Nanobody Mutations at the Surface of a DUF1573 Domain-Containing Protein

A lone tryptophan distinguished the site examined on the target, a DUF1573 domain-containing protein. It lay on a strand, within a surface of strands and helices that mixed charged and hydrophobic side chains.

Target sequence: MGLGLVAHAASGFSLTGIDPDLKSYPLQSAEFGRLDIRAGWVDGAPERMVFEIRNPLAAPVHCASVQLDLRDRGRVIRGLEPAVWVPANQLRRSGLRPLRKEEVKQFSLVCTCLRRSDKGPCEAPLKP

Starting nanobody sequence: QVQLQESGGGLVQAGGSLRLSCTVSGRTFGNDAMGWFRQAAGKGREFVAAMNWGSGSTYHTDSVKGRFTISKDSAKNTMYLQMNSLKPEDTAVYYCAHLPSGFWDWSASDVDNWGQGTQVTVSS

Co-folded model of the target and the binder:
Amino acid sequence: MGLGLVAHAASGFSLTGIDPDLKSYPLQSAEFGRLDIRAGWVDGAPERMVFEIRNPLAAPVHCASVQLDLRDRGRVIRGLEPAVWVPANQLRRSGLRPLRKEEVKQFSLVCTCLRRSDKGPCEAPLKP
Amino acid sequence: QVQLQESGGGLVQAGGSLRLSCTVSGRTFGNDAMGWFRQAAGKGREFVAAMNWGSGSTYHTDSVKGRFTISKDSAKNTMYLQMNSLKPEDTAVYYCAHLPSGFWDWSASDVDNWGQGTQVTVSS
């Protein structure tokens, strides 16, 4: 009989009950490149940056921060508000504030997944 | 630095087809997009189509949807724009473009590298 229980996938995603052999690792370049990530700003709130993250991988990914190349300040890393788990084949949103479009030259999310080793496949957190 | 070179433009009768090619070099891994913009005489560069290079997701402006298809050949590092059912209003210089980050509005201001452009002329 399997063992682990998962609370849910959103920002409240719990690792309680996850197979102890699964650990968080950075996405490999090929995995990250498969994500479809776009950004924009909330209408009427030009300082609220939003990220859309579509995850076509067969396992969930966790995106917690973003590297920003800012036009006037160079490169910085900011934590997402909130960090987000994106389930397999689903789309989730997160964001930052305050940050206006005029400040941002480009961005790159920093994302991880659970796997048994640094070269193994990304896996779902509960397996029998 | 990404480097881009277009080819495949020319003169074609209305209703005809052309396939544009863009060879891509210097690409690095990431969640970047490649796209096509066009510039008609006296106008700014407008979005035509884009593809997230890794995921293969594609986006087309409404006026070309169903007629133009963006695609790639990853082995050759080449992006294509298949242009069918061409109309005189499709006449423009077509530019291959690299977008290091995908923004919802597909603005020309978010392009960091442009090709030299290839002329497409559609006669009636």

All structures and binding effects described here were computed rather than measured. Residues were numbered sequentially along each chain, not by an antibody convention.

In the starting model, the nanobody's CDR1 loop lay against target S29, F32, L35 and I37, while CDR2 met G33, R34, D36, R38 and R54. CDR3 followed the target strand from R38 to W41 and reached K101, Q106 and F107. Each candidate added one mutation to the best design so far, the incumbent, and was compared with it.

(1) F103L altered a CDR3 phenylalanine that rested against target A39, W41 and F107. Predicted affinity fell sharply. No reliable bound arrangement emerged, so the leucine's contacts were unknown, but a smaller aliphatic side chain plausibly fitted this aromatic patch less well.

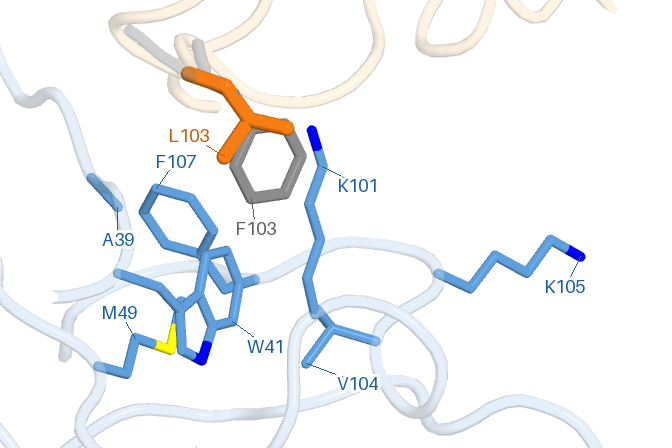
F103L is shown near target A39, W41 and F107, with the old side chain gray, the new one orange and target residues blue. Throughout, dashed lines are the polar contacts of just the one model drawn; the description keeps to bonds found in a majority of the models.

(2) N31D replaced a CDR1 asparagine that touched target F32 and I37 and hydrogen-bonded to the backbone of L35 and I37. The candidate was predicted to bind much more weakly, and its placement was uncertain. Aspartate has nearly the same shape, which suggested that the added charge or the missing hydrogen-bond donor was responsible.

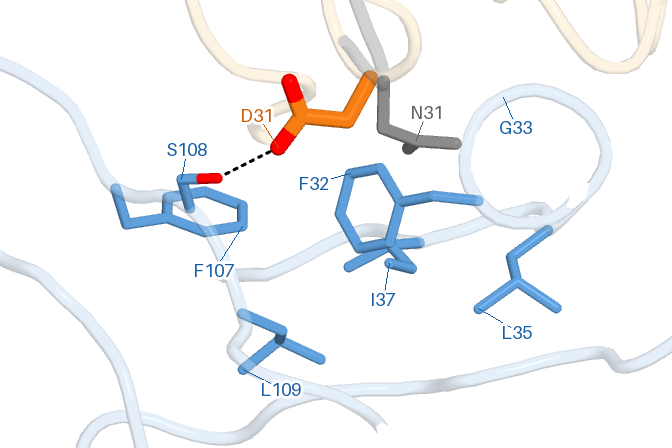
N31D is shown with target F32, L35 and I37.

(3) N31R exchanged the same asparagine, with its bonds to the target backbone, for a long, positive side chain. It underperformed badly in silico. The complex could not be modelled with confidence, although arginine was probably too long to reproduce the amide's close approach.

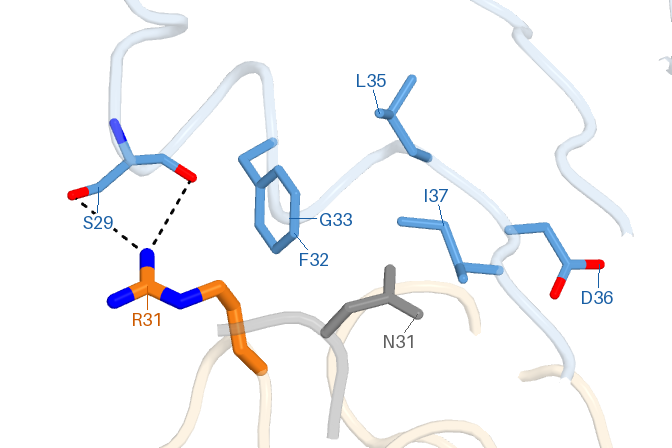
N31R appears beside target F32, L35 and I37.

(4) S101R changed a CDR3 serine that contacted target Q106 and F107 and hydrogen-bonded to the F107 backbone. The mutation was predicted to be very harmful. With no dependable model, crowding in a space suited to a small hydroxyl remained only a possible explanation.

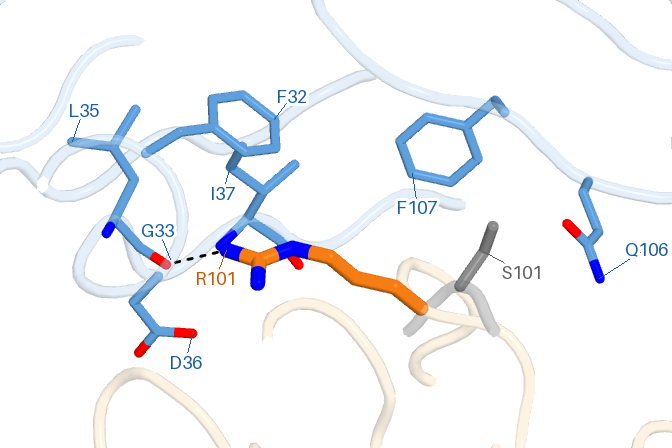
S101R is drawn with target I37, Q106 and F107.

(5) D105R reversed the charge of a CDR3 aspartate that formed a salt bridge with target K101. This was predicted to diminish binding greatly. The new contacts could not be assigned, but attraction to the lysine had presumably given way to repulsion.

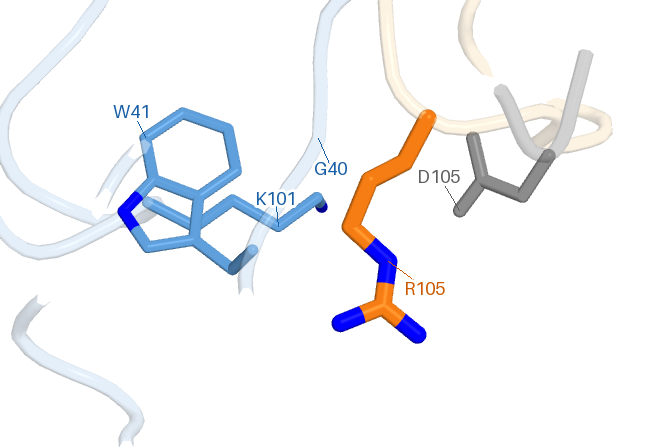
D105R is shown with target G40, W41 and K101.

(6) F29N put a small polar residue in place of a CDR1 phenylalanine that leaned on S29 in a target helix. Predicted affinity rose substantially, and the candidate became the incumbent. The asparagine made no consistent target contact, while binder F103 gained one with target Q106. These changes hardly explained so large an effect, though a bulky hydrophobic ring may have been poorly suited to this polar spot.

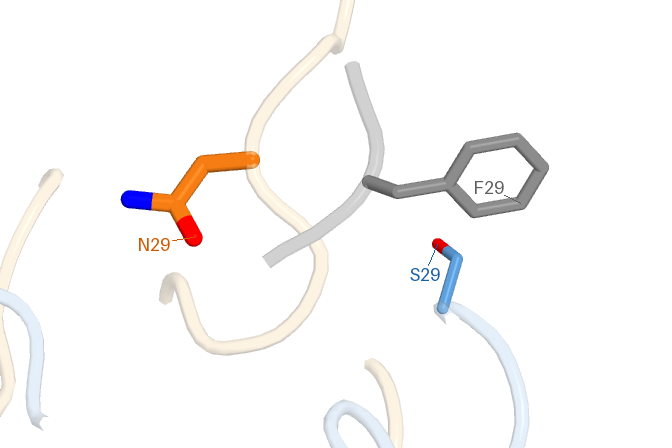
F29N appears with target S29.

(7) G102L added a side chain to a CDR3 glycine whose backbone hydrogen-bonded to that of target A39. It was predicted to boost binding and was carried forward with F29N. Leucine kept the backbone bond and lay against target R38, whose long aliphatic stem probably offered useful hydrophobic surface. Elsewhere, binder N52 gained hydrogen bonds to target D36 and the L35 backbone, and binder N29 reached target S29. Binder S55 and Y59 lost their bonds to target G33 and D36, respectively, and binder S101 parted from target Q106, so the benefit may not have been purely local.

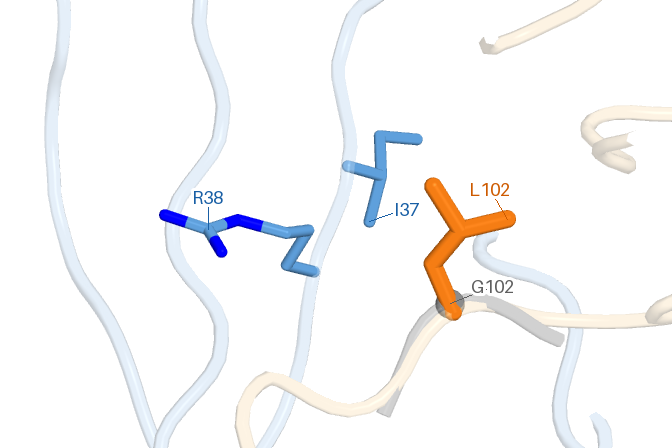
G102L is shown beside target I37 and R38.

(8) W104K replaced a CDR3 tryptophan that covered target R38, A39, G40, V50 and E52 and paired with the A39 backbone. The mutation was predicted to be harmless but brought no gain, and the incumbent stood. Lysine preserved the backbone bond, packed against only R38 and E52, and formed a salt bridge with the latter. That charge pair may have compensated for the reduced packing.

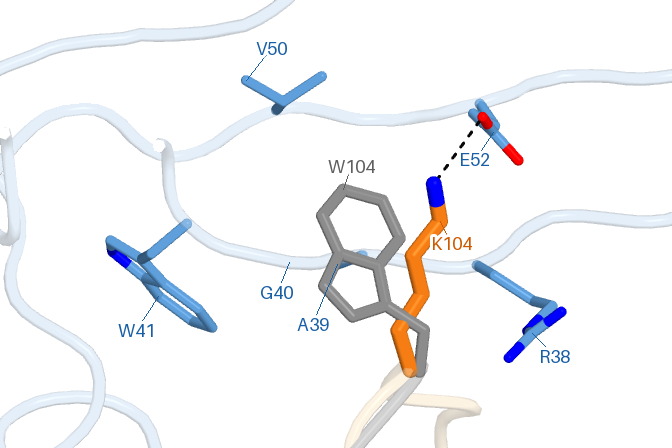
W104K is drawn with target R38, A39, V50 and E52.

(9) F103A removed the CDR3 ring that, in the incumbent, contacted target A39, W41, V104 and F107. Predicted affinity dropped steeply. No trustworthy bound structure resulted, but a methyl group would be expected to leave most of this hydrophobic patch uncovered.

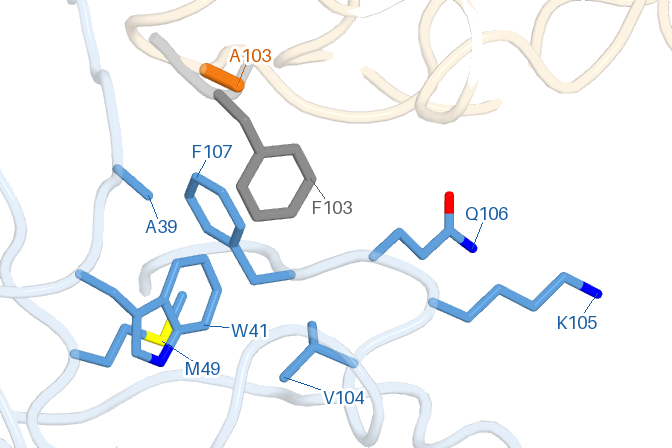
F103A appears with target A39, W41, V104 and F107.

(10) F103L, now made alongside F29N and G102L, substituted leucine for the same ring on target A39, W41, V104 and F107. The candidate underperformed the incumbent by a wide margin in silico. Leucine still met A39, W41 and F107 but not V104. Binder N29 also left target S29, and binder S57 lost its bond to target R54. Together, the variants at this position implied that hydrophobicity was insufficient without the ring's size or flat face.

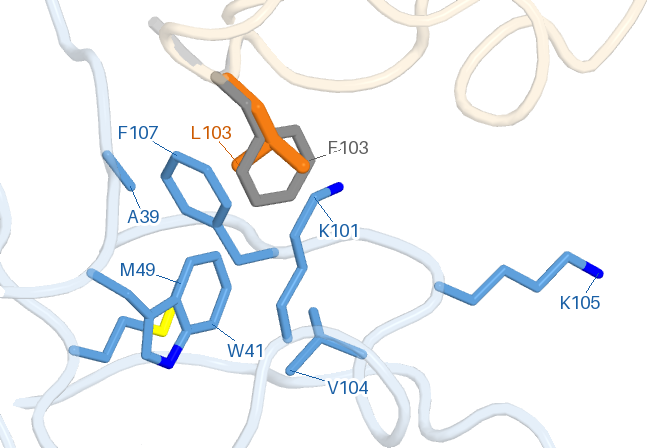
F103L is shown among target A39, W41, V104 and F107.

(11) L102V shortened the CDR3 leucine that lay on target R38 and shared a backbone bond with A39. Predicted affinity was essentially unchanged, and leucine was retained. Valine maintained these interactions, while binder N31 gained a bond to the target I37 backbone and binder S101 touched target Q106. A smaller branched side chain apparently sufficed.

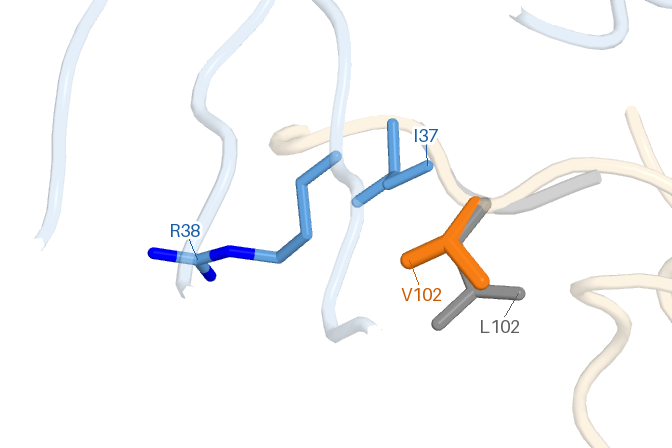
L102V is drawn beside target I37 and R38.

(12) G54L enlarged a CDR2 glycine that only grazed G33 and R34 in a target helix. The candidate performed about as well as the incumbent in silico and was not adopted. Leucine settled against G33, while binder N31 lost a hydrogen bond that the incumbent made to the target F32 backbone. There seemed to be room for a side chain here, but little to gain from it.

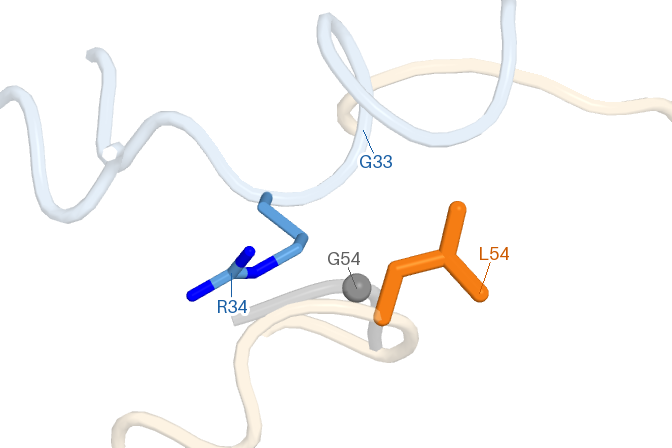
G54L appears with target G33 and R34.

(13) S57R replaced a CDR2 serine that hydrogen-bonded to target D36 and R54. The mutation was predicted to be neither helpful nor harmful, so serine stayed. Arginine gave up those bonds and rested against D36, with its charge near that of R54. Favorable contact with the acidic residue may have offset the lost bonds and the repulsion.

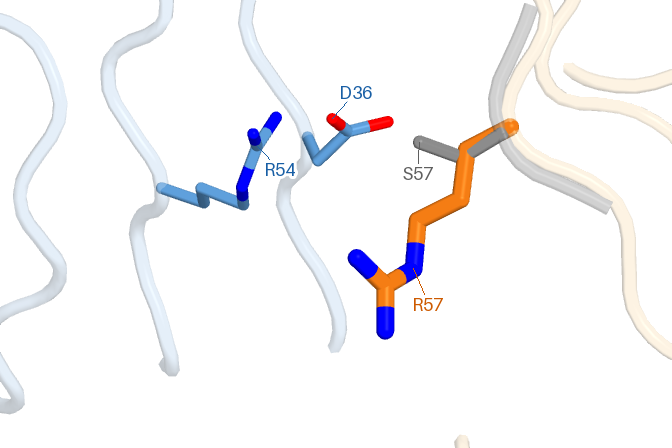
S57R is shown with target D36 and R54.

(14) N52L placed a nonpolar residue of similar size where a CDR2 asparagine hydrogen-bonded to target D36 and the L35 backbone. The candidate was predicted to bind more weakly. Leucine touched D36 but could not supply those bonds, which was the likely cost. Binder N31 also traded its bond to the target F32 backbone for one to that of I37.

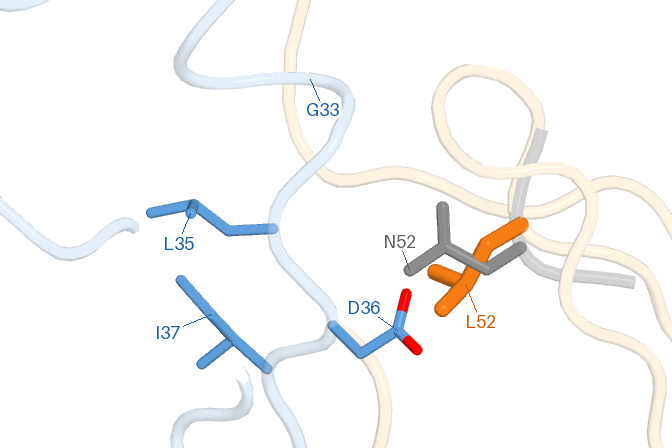
N52L is drawn with target L35 and D36.

(15) L102W introduced a large aromatic group in place of the CDR3 leucine beside target R38 and A39. Predicted affinity fell markedly. Tryptophan kept the R38 contact and the A39 backbone bond, but binder N31 lost its bond to target F32, and binder N52 lost those to target L35 and D36. Despite added packing on target D36 and Q106, the bulky ring appeared to have unsettled the neighboring loops.

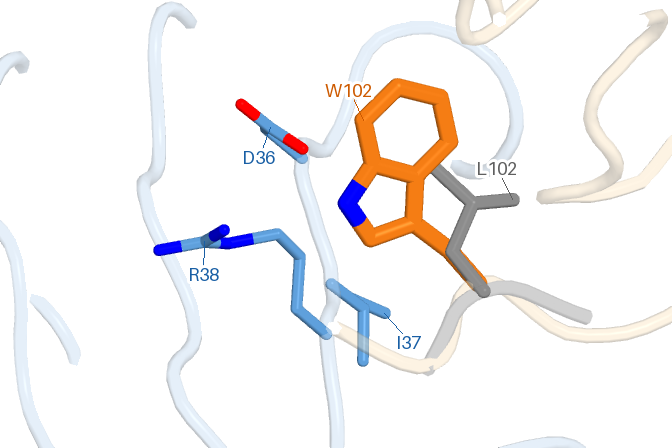
L102W appears beside target D36, I37 and R38.

(16) N31R, this time combined with F29N and G102L, replaced the CDR1 asparagine that touched target F32 and I37 and bonded to the F32 and L35 backbone. It was predicted to diminish binding. Arginine retained only the packing against F32, and among other rearrangements binder N52 lost its bond to target L35. New contacts from binder S55, S101 and F103 evidently did not compensate. All the variants here were consistent with a need for a short, neutral amide.

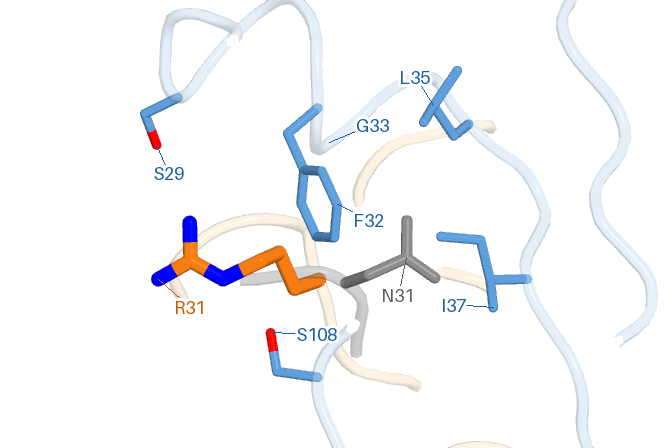
N31R is shown near target F32, L35 and I37.

(17) G54K placed a positive charge at the CDR2 glycine that skimmed target G33 and R34. The mutation was predicted to be strongly harmful. Lysine contacted G33, but binder N31 and N52 lost their bonds to the target backbone at F32 and L35, respectively, and binder N29 left target S29. Because leucine had been tolerated, charge near target R34 was a likelier cause than bulk alone.

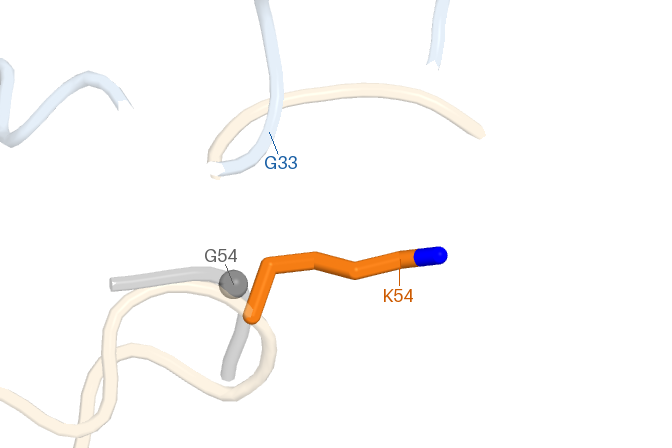
G54K is drawn with target G33.

The best design overall was candidate 7, which carried F29N and G102L. Its interface was modelled with confidence, and it was predicted to bind far more tightly than the starting nanobody.

Final sequence: QVQLQESGGGLVQAGGSLRLSCTVSGRTNGNDAMGWFRQAAGKGREFVAAMNWGSGSTYHTDSVKGRFTISKDSAKNTMYLQMNSLKPEDTAVYYCAHLPSLFWDWSASDVDNWGQGTQVTVSS

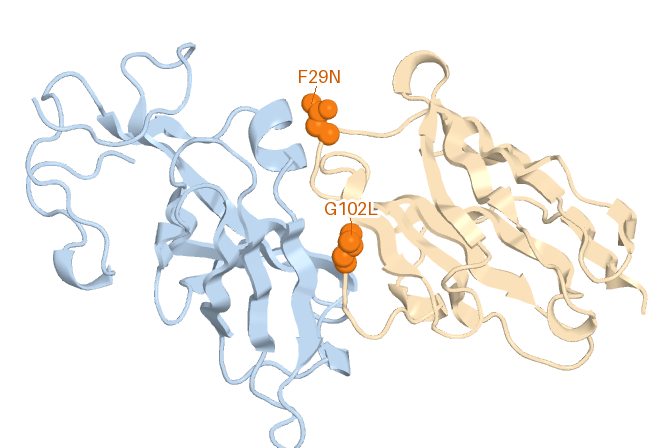
The whole final complex is shown with the target pale blue, the binder pale orange and the side chains from F29N and G102L as orange spheres.

Taken together, the predictions favored a binder whose CDR3 paired with the target backbone at A39 and set F103 against target W41, V104 and F107. Beside that ring, they preferred a medium aliphatic residue, leucine or valine, at binder position 102 to cover target R38. Binder position 104 accepted either tryptophan for broad packing or lysine to pair with target E52. The small S101 and acidic D105 of the binder suited the target F107 backbone and K101, respectively, although each was compared only with arginine.

In the other loops, the predictions favored short amides at binder positions 31 and 52, hydrogen-bonding to the target between F32 and D36, and asparagine over phenylalanine at position 29. Binder position 57 tolerated serine or arginine, and position 54 glycine or leucine. The binder changes they disfavored were a smaller, nonaromatic residue at 103, tryptophan at 102, leucine at 52, either charge at 31, and a long, positive side chain at 54, 101 or 105.